The starting design is an antibody Fv, made of a heavy chain (HC) and a light chain (LC), that sits against a loop-rich face of ferrous iron transport protein A from Clostridiaceae.

Starting design: VH: EVQLLESGGGLVQPGGSLRLSCAASGFTLRDYAMAWVRQAPGKGLEWVSLLMSESDTAYYADSVKGRFTISRDNSKNTLFLQMNRLRVEDTAVYFCVRNRSRSSLALGLWGRGTLVTVSS VL: DIQMTQSPSTLSASVGDRVTMTCRASQTLKKRLAWYQQKPGKAPKLLIYQASSLESGIPSRFSGSGSGTEFTLTISSLQPDDVATYYCQQISVISTFGLGTKVEIK

Target: MMPLSFVNSGEVVEIIKIVGNENFVKRLMEMGFNTGSQVKMVKNSDGNLIVGLGEGRIVLGRAMAGKVMVSN

Predicted starting complex, target first:
Amino acid sequence: MMPLSFVNSGEVVEIIKIVGNENFVKRLMEMGFNTGSQVKMVKNSDGNLIVGLGEGRIVLGRAMAGKVMVSN
Amino acid sequence: EVQLLESGGGLVQPGGSLRLSCAASGFTLRDYAMAWVRQAPGKGLEWVSLLMSESDTAYYADSVKGRFTISRDNSKNTLFLQMNRLRVEDTAVYFCVRNRSRSSLALGLWGRGTLVTVSS
Amino acid sequence: DIQMTQSPSTLSASVGDRVTMTCRASQTLKKRLAWYQQKPGKAPKLLIYQASSLESGIPSRFSGSGSGTEFTLTISSLQPDDVATYYCQQISVISTFGLGTKVEIK
């Protein structure tokens, strides 16, 4: 299990859980970060992350990504 | 100049406690994941603990879980390892380590280590 | 828990030789593997991250390859300065090192 913020560009991972308070978790689930969903890491460098979720792409802050736990 | 400097090692009896410190300079410690890695004399590297930058989540090797606590003081830019109920097998050089980058957990910046000896 | 097996334990070679050492994992790591060099009395130094990416300042004679469960570190032309112990590490929030490969000049 690993934070999404450390997933390499090009990798596809599965969401395991979101760490945080109820409002934070709810917000991320509303964006599509549900347990069991696949996420593709499109760009992970020094700045914000770009992830593929479903058919869309989402710009995600590193702090927020650090609380999304994914499969190895 | 970016560096890590460990301190607080020494001789301690089994069952005792010790707190290691790691002073970071040239970067903001809270922005990076930080680790402790140890090496017993004549042996290989053993991963001990990781403290995450954003969530403050801590992870521990099974061999130290419940006895060791990783923490940081952001105002002093310093990482700590509180070691309780020390055992002879905890004898090692302890390295403070920063991850390579904010996007990688590979261990990029190493301190020079501090020796902990647990002996009667 | 992910077991890491490094081989050989000790490797002797001549200056100029191509040297290869391996690291095997009990589960797929994808490319989440790093290699470190350690000389006696010194802290380890990162050589390779993400299985094959060369760390800044590391000589180009070092290269890494592999993915999944089998990884190699290669030194294309062994130099006296490369005498050291080399460790692989699986990269995770709970991590493990291999036991090391000691490289010697014969």
């Amino acid at each position: 299990m690993m934070p999404l913020s450390f997933v390499n560009s090009g990798e596809v991972v599965e969401i395991i859980k979101i760490v945080g308070n109820e409002n934070f978790v709810k917000r991320l689930m509303e964006m599509g970060f549900n347990t069991g969903s696949q996420v593709k890491m499109v760009k992970n460098s020094d700045g914000n992350l770009i992830v593929g979720l479903g058919e869309g792409r989402i710009v995600l802050g590193r702090a927020m990504a650090g609380k999304v736990m994914v499969s190895n | 100049e970016v560096q890590l400097l460990e301190s607080g090692g020494g001789l301690v009896q089994p069952g005792g406690s010790l707190r290691l410190s790691c002073a970071a300079s040239g970067f903001t410690l809270r922005d990076y994941a930080m680790a402790w890695v140890r090496q017993a004399p004549g042996k290989g590297l053993e991963w001990v603990s990781l403290l995450m930058s954003e969530s403050d989540t801590a992870y521990y090797a099974d061999s130290v879980k419940g006895r060791f606590t990783i923490s940081r003081d952001n105002s002093k830019n310093t990482l700590f390892l509180q070691m309780n109920r020390l055992r002879v097998e905890d004898t090692a050089v302890y390295f403070c380590v920063r991850n390579r980058s904010r996007s990688s957990l590979a261990l990029g910046l190493w301190g020079r280590g501090t020796l902990v000896t647990v002996s009667s | 828990d992910i077991q890491m097996t490094q081989s050989p334990s000790t490797l002797s070679a001549s200056v100029g030789d191509r040297v290869t050492m391996t690291c095997r994992a009990s589960q797929t790591l994808k490319k989440r593997l790093a290699w470190y060099q350690q000389k006696p009395g010194k802290a380890p130094k990162l050589l390779i991250y993400q299985a094959s990416s060369l760390e800044s300042g590391i000589p180009s004679r070092f290269s890494g390859s592999g993915s999944g469960t089998e990884f190699t570190l290669t030194i294309s032309s062994l130099q006296p300065d490369d005498v050291a112990t080399y460790y692989c590490q699986q990269i995770s929030v709970i991590s493990t090192f291999g036991l090391g490969t000691k490289v010697e000049i014969k």

All structures and effects described here are computed rather than measured, and rest on how a structure prediction model rates the interface. Numbering is sequential along each chain, and residues without an HC or LC label belong to the target.

HC M52, in CDR-H2, rests on the target's P3 and F6, and HC L105, in CDR-H3, also lies against F6. HC R102 leans on R62, although both are positively charged. From CDR-L1, LC K30 contacts E11 and hydrogen bonds to the backbone of V12, while LC R32 forms a salt bridge with E11 and lies against M2 and N72. LC Q50, in CDR-L2, hydrogen bonds to N8. Each design is made from, and compared with, the best one so far, called the parent.

The first design changes R to K at LC position 32 and is predicted to bind worse. Lysine keeps the E11 salt bridge and the M2 contact but lets go of N72. New hydrogen bonds, from the lysine to the F6 backbone and from LC S92 to the M1 backbone, do not compensate. Arginine's longer reach and broad tip may matter beyond its charge, and it stays.

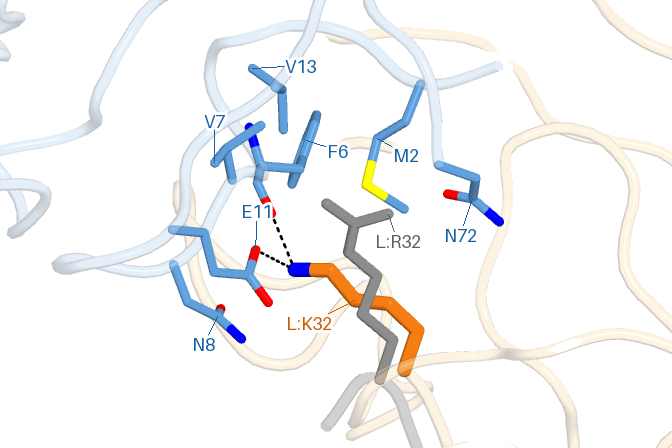
R to K at LC position 32, with the old side chain in gray, the new one in orange, and target residues including M2, F6, E11 and N72 in blue. Only one of the repeated predictions is pictured each time, with dashes for its possible hydrogen bonds; the description keeps to bonds found in a majority of the models.

Changing Y to F at HC position 59 is predicted to be harmless. This CDR-H2 tyrosine only grazes M69, and without the hydroxyl the ring has no lasting target contact, while LC K30 gains one with N72. A tie leaves the parent in place, so the change is not carried forward.

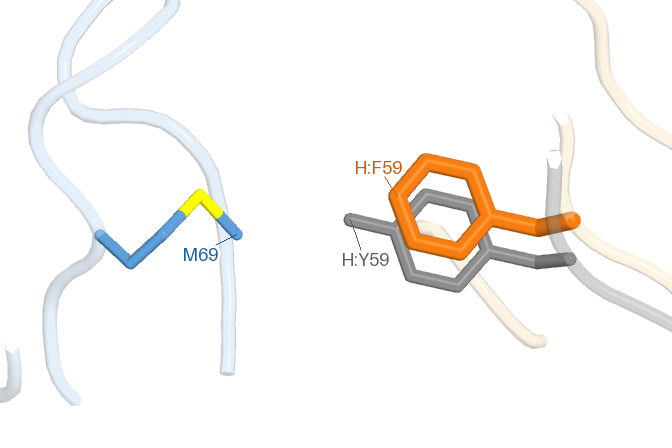
Y to F at HC position 59, beside target M69.

With S to D at HC position 101, predicted binding is about the same. Either residue just brushes F6 from CDR-H3, and LC K30 again picks up N72. The added negative charge finds no partner on the target, which may be why it earns nothing.

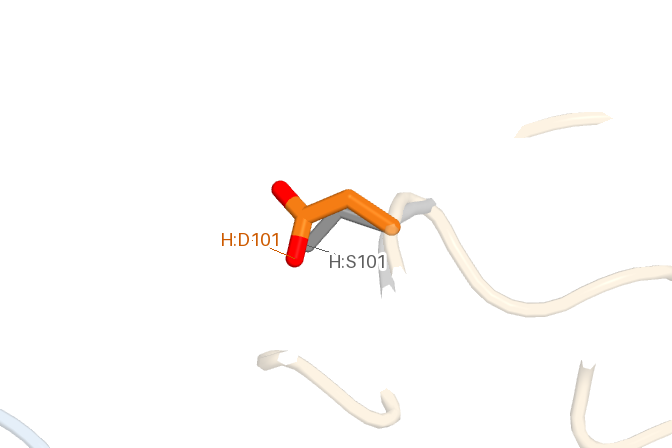
S to D at HC position 101, with no target residue near enough to be drawn.

In CDR-H1, A to V at HC position 33 is predicted to be harmless. Valine reaches F6, which alanine does not, and LC K30 and LC S92 gain hydrogen bonds to the backbones of N72 and M1, respectively. However, HC M52 comes off F6, so the design may largely be trading one contact with that ring for another.

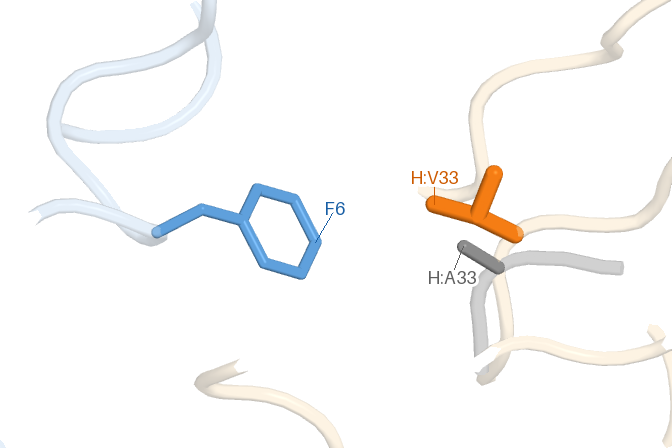
A to V at HC position 33, beside target F6.

A design with S to L at HC position 104 is predicted to bind about as well as the parent. The serine, in CDR-H3, skims F6, and leucine adds only a faint touch on N8. A larger hydrophobic side chain generally helps when it finds a surface to bury itself against, and this one appears to find little.

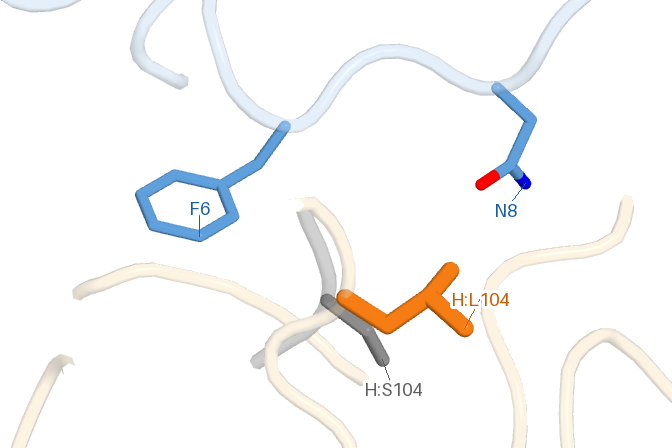
S to L at HC position 104, with target F6 and N8.

The change of S to A at HC position 55 is predicted to be neutral. Neither residue holds a stable contact with the target from this spot in CDR-H2, so removing the hydroxyl seems to cost this parent nothing.

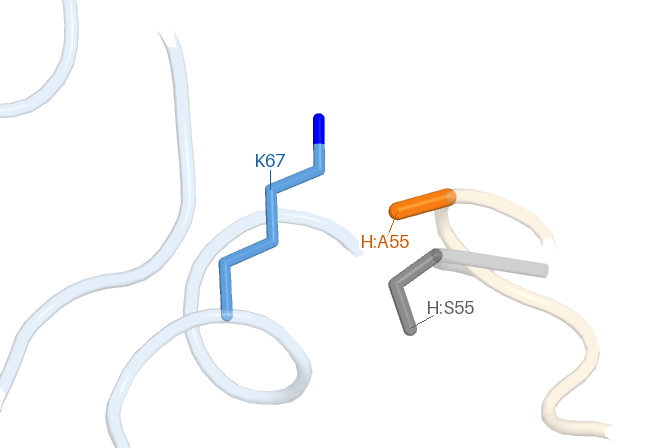
S to A at HC position 55, with target K67.

In CDR-L3, S to G at LC position 92 leaves predicted binding essentially unchanged. Serine lightly touches M1, M2 and N72, where the two ends of the target chain lie together. Glycine gives up those touches, suggesting that they contribute little.

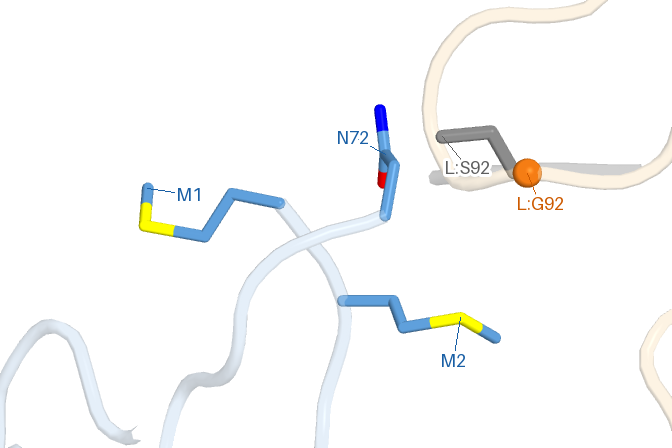
S to G at LC position 92, with target M1, M2 and N72.

Changing N to V at HC position 99 is predicted to be harmless. The asparagine, early in CDR-H3, is at the very edge of contact with F6, and valine makes no consistent contact at all. Its hydrophobic surface apparently goes unused, and the starting design remains the parent.

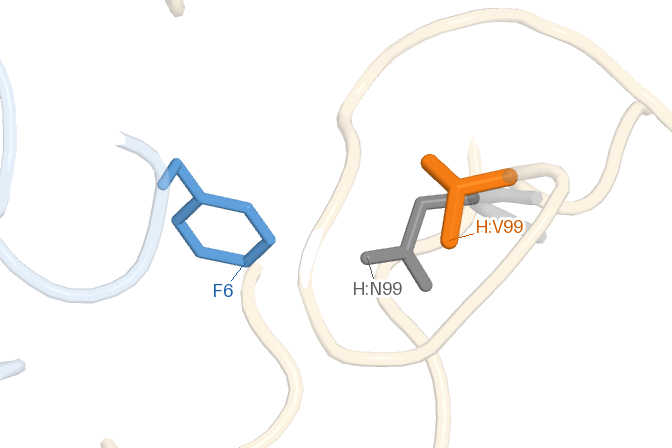
N to V at HC position 99, with target F6.

The next design changes S to T at HC position 103 and is predicted to bind better. In the middle of CDR-H3, serine hovers near S5, F6, N44, S45 and R62, whereas threonine settles against N44 and S45. Threonine keeps a hydroxyl suited to this polar loop and adds a methyl group, which plausibly fills space and restricts local motion. Elsewhere, HC S55 now meets V19, LC K30 meets N72, and LC V93 forms a hydrogen bond with M1, backbone to backbone. The whole Fv may therefore be seated more snugly. This design becomes the parent.

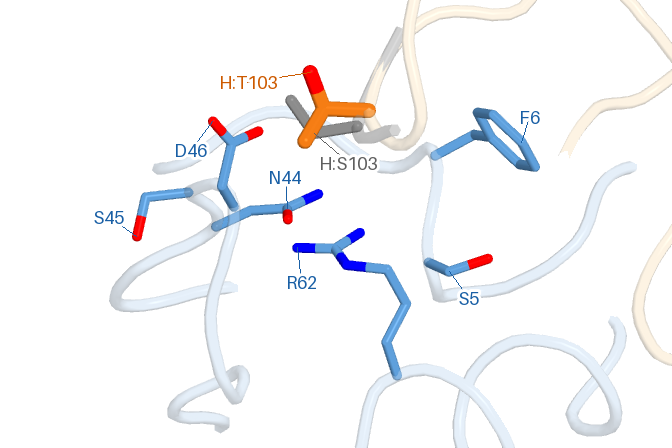
S to T at HC position 103, among target S5, F6, N44, S45, D46 and R62.

On this parent, S to N at HC position 104 is predicted to be harmful. Both side chains merely skim F6, so the local contacts do not explain the result. HC S55 does lose V19, hinting that a larger neighbor disturbs the fit gained with HC T103. Serine is retained.

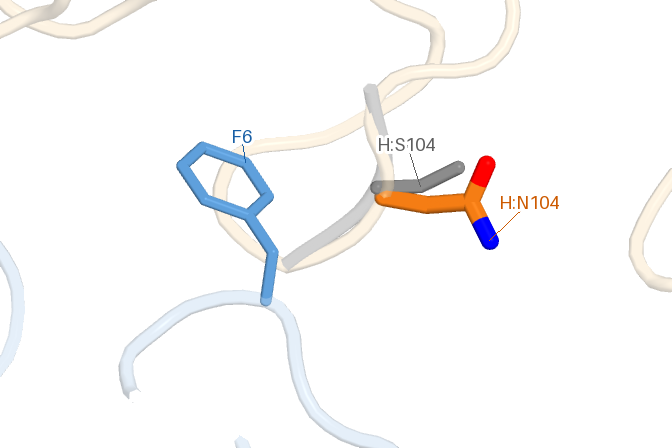
S to N at HC position 104, beside target F6.

With L to R at HC position 105, the design is predicted to bind much worse. Arginine still lies against F6, but it brings a positive charge close to R62, which already has HC R102 beside it. The binder shifts on the target: HC M52 loses P3, HC S55 loses V19, and the backbone of HC R102 loses a hydrogen bond to R62, although LC V93 gains F6. Charge repulsion and a poor match to a hydrophobic site are both likely contributors, and the change is dropped.

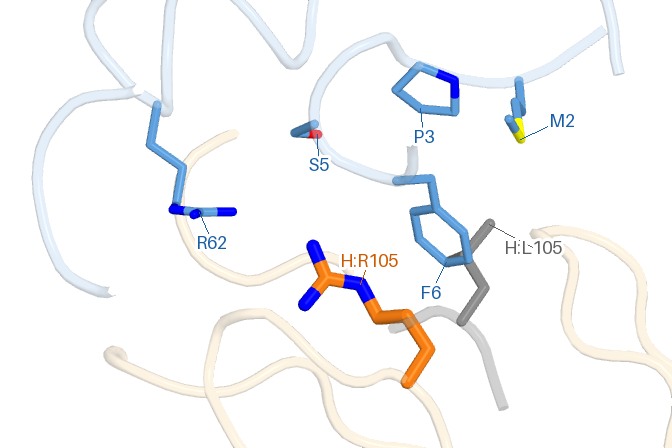
L to R at HC position 105, with target M2, P3, S5, F6 and R62.

Changing Y to T at HC position 59 is predicted to be harmless. Tyrosine's glancing contacts with M1 and M69 disappear, and HC M52 comes to rest on M69, perhaps making up for them. The aromatic ring seems dispensable here, but with no gain the parent stands.

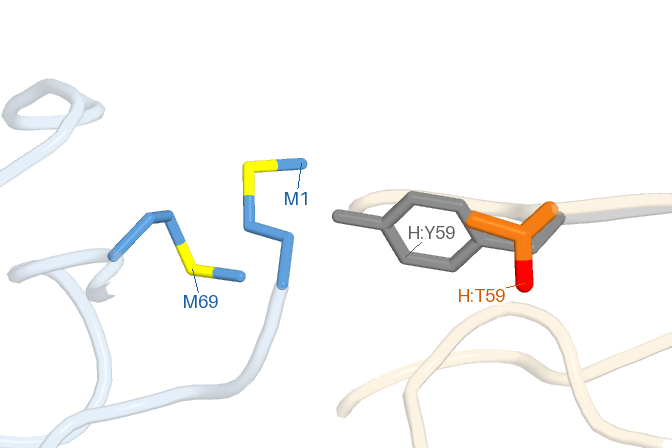
Y to T at HC position 59, with target M1 and M69.

Also in CDR-H2, M to L at HC position 52 is predicted to be helpful. Methionine contacts both P3 and F6, while leucine keeps only P3, so the contacts alone do not account for the gain. Leucine is similarly hydrophobic but shorter and less flexible, and it may fit the proline ring with less loss of freedom. The change is carried forward, giving a parent with both HC L52 and HC T103.

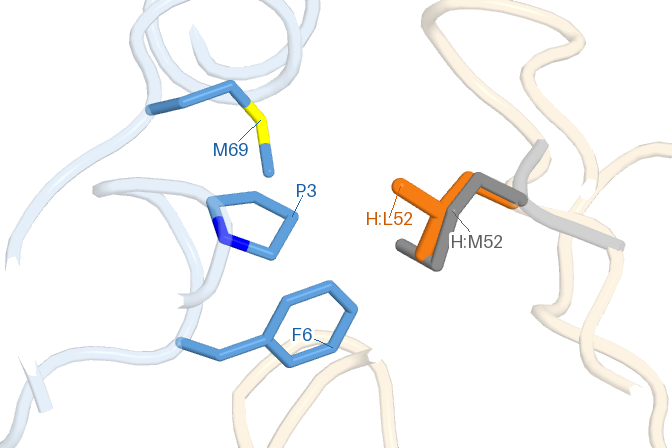
M to L at HC position 52, with target P3, F6 and M69.

A design with I to V at LC position 91 is predicted to bind much like the parent. Both residues just reach M2 from CDR-L3. Valine is one carbon smaller but still branched and hydrophobic, which appears to be enough, and the parent is unchanged.

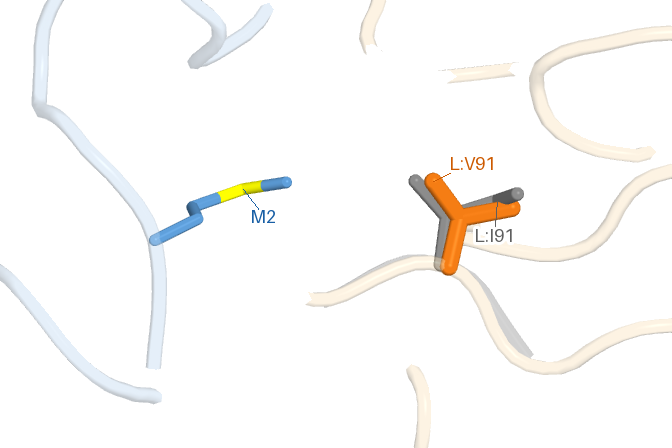
I to V at LC position 91, beside target M2.

The change of L to Y at HC position 105 is predicted to be very harmful. In this parent leucine lies against both M2 and F6, and tyrosine holds only F6. The binder moves, with HC L52 sliding from P3 to F6 and HC E54 leaving the helix residues A63 and G66. New contacts, of HC R102 with D46 and of LC V93 with P3, do not repair the loss. The ring is probably too bulky for the space that leucine fills.

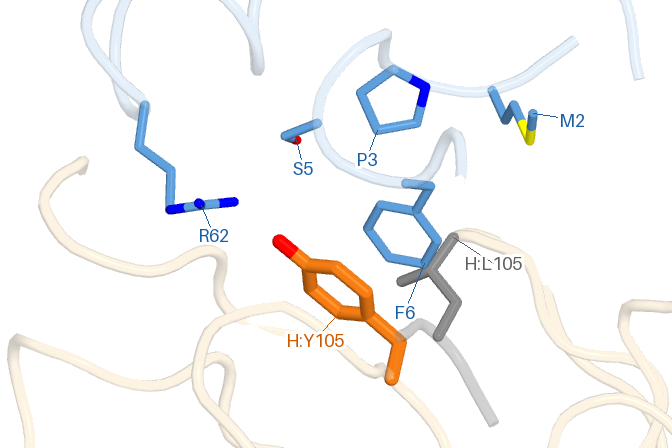
L to Y at HC position 105, with target M2, P3, S5, F6 and R62.

Made again on the current parent, S to L at HC position 104 gives a design predicted to bind much worse. As before, leucine only brushes F6 and N8, but now HC E54 loses G66, HC R102 loses its packing against R62, and LC Q50 loses its packing against N8. LC V93 gains P3 and M69 without offsetting this. The same change is predicted to be harmless in the starting design, so the fit reached with HC L52 and HC T103 may leave less room for bulk here. A change tolerated in one parent needs checking again in another.

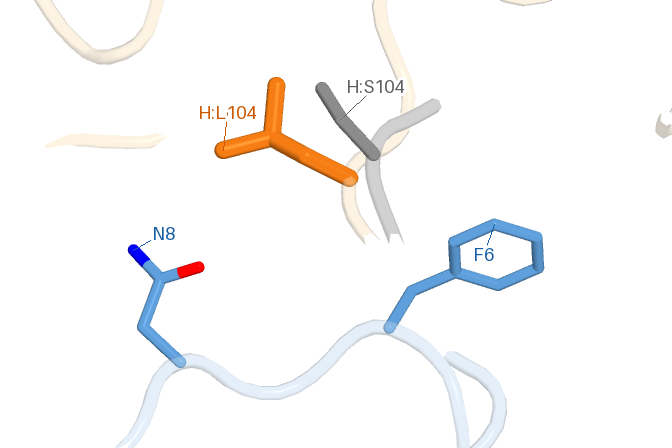
S to L at HC position 104, alongside target F6 and N8.

Changing I to S at LC position 91 is predicted to be harmful. The faint touch on M2 persists, so the target contacts offer no explanation. Since valine is tolerated and serine is not, a hydrophobic side chain here may support the binder's own loops. Isoleucine stays.

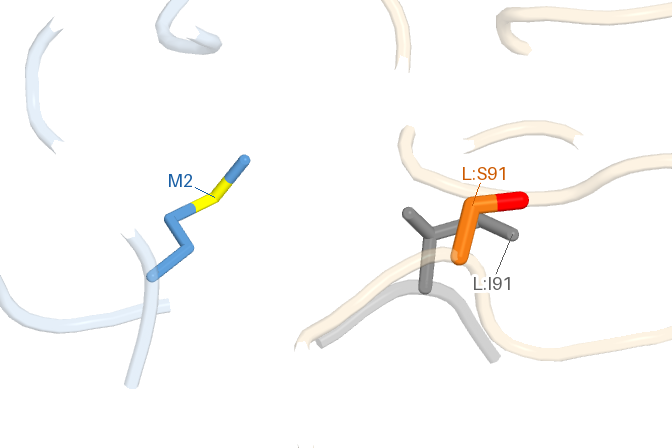
I to S at LC position 91, beside target M2.

With L to V at HC position 105, the design is predicted to bind far worse. Valine keeps F6 but no longer reaches M2, while HC E54 comes away from A63 and G66 and HC R102 stops resting on R62. Taken with arginine and tyrosine, this suggests that touching F6 is not enough: leucine's length and shape seem to hold the neighboring loops in register. The parent is kept.

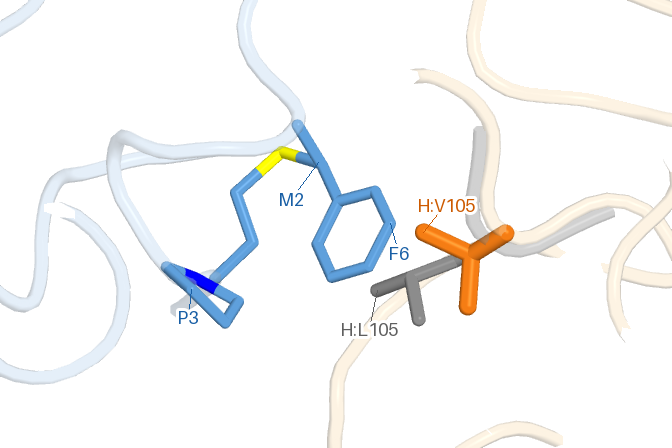
L to V at HC position 105, with target M2, P3 and F6.

The best design overall carries S to T at HC position 103 and M to L at HC position 52. It is predicted to bind far better than the starting design, and its interface is modelled with confidence.

Final design: VH: EVQLLESGGGLVQPGGSLRLSCAASGFTLRDYAMAWVRQAPGKGLEWVSLLLSESDTAYYADSVKGRFTISRDNSKNTLFLQMNRLRVEDTAVYFCVRNRSRTSLALGLWGRGTLVTVSS VL: DIQMTQSPSTLSASVGDRVTMTCRASQTLKKRLAWYQQKPGKAPKLLIYQASSLESGIPSRFSGSGSGTEFTLTISSLQPDDVATYYCQQISVISTFGLGTKVEIK

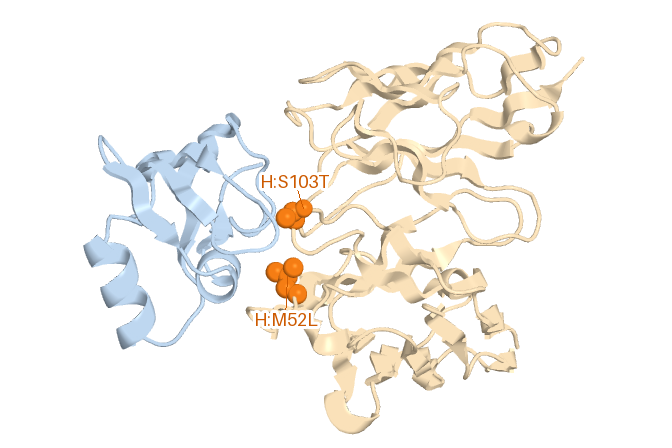
The whole final complex, with the target in pale blue, the binder in pale orange, and the side chains that differ from the start as orange spheres.

Against this target, the predictions favor closely fitted aliphatic side chains on the hydrophobic patch formed by M2, P3 and F6. Leucine at HC position 105 spans M2 and F6, and leucine is preferred to methionine at HC position 52, on P3. Beside that patch, the polar loop at N44 and S45 is better served by threonine than by serine at HC position 103. HC E54 and HC R102 lie along the helix at R62, A63 and G66, and every large predicted loss comes with some loss of contact there.

On the LC side, the predictions favor arginine at position 32, where it pairs with E11, rests on M2 and N72, and hydrogen bonds to the backbone of S71. Around it, LC K30, LC Q50 and the backbone of LC V93 hydrogen bond to V12, N8 and M1, respectively, although no alternatives are tested at those positions.

The changes to avoid, according to the predictions, are a positively charged, aromatic or shorter side chain at HC position 105, a larger one at HC position 104 once HC T103 is in place, lysine at LC position 32, and a small polar residue at LC position 91. Most other changes at the fringe make little predicted difference. The favored ones are modest refinements of shape that preserve the chemistry already facing the target.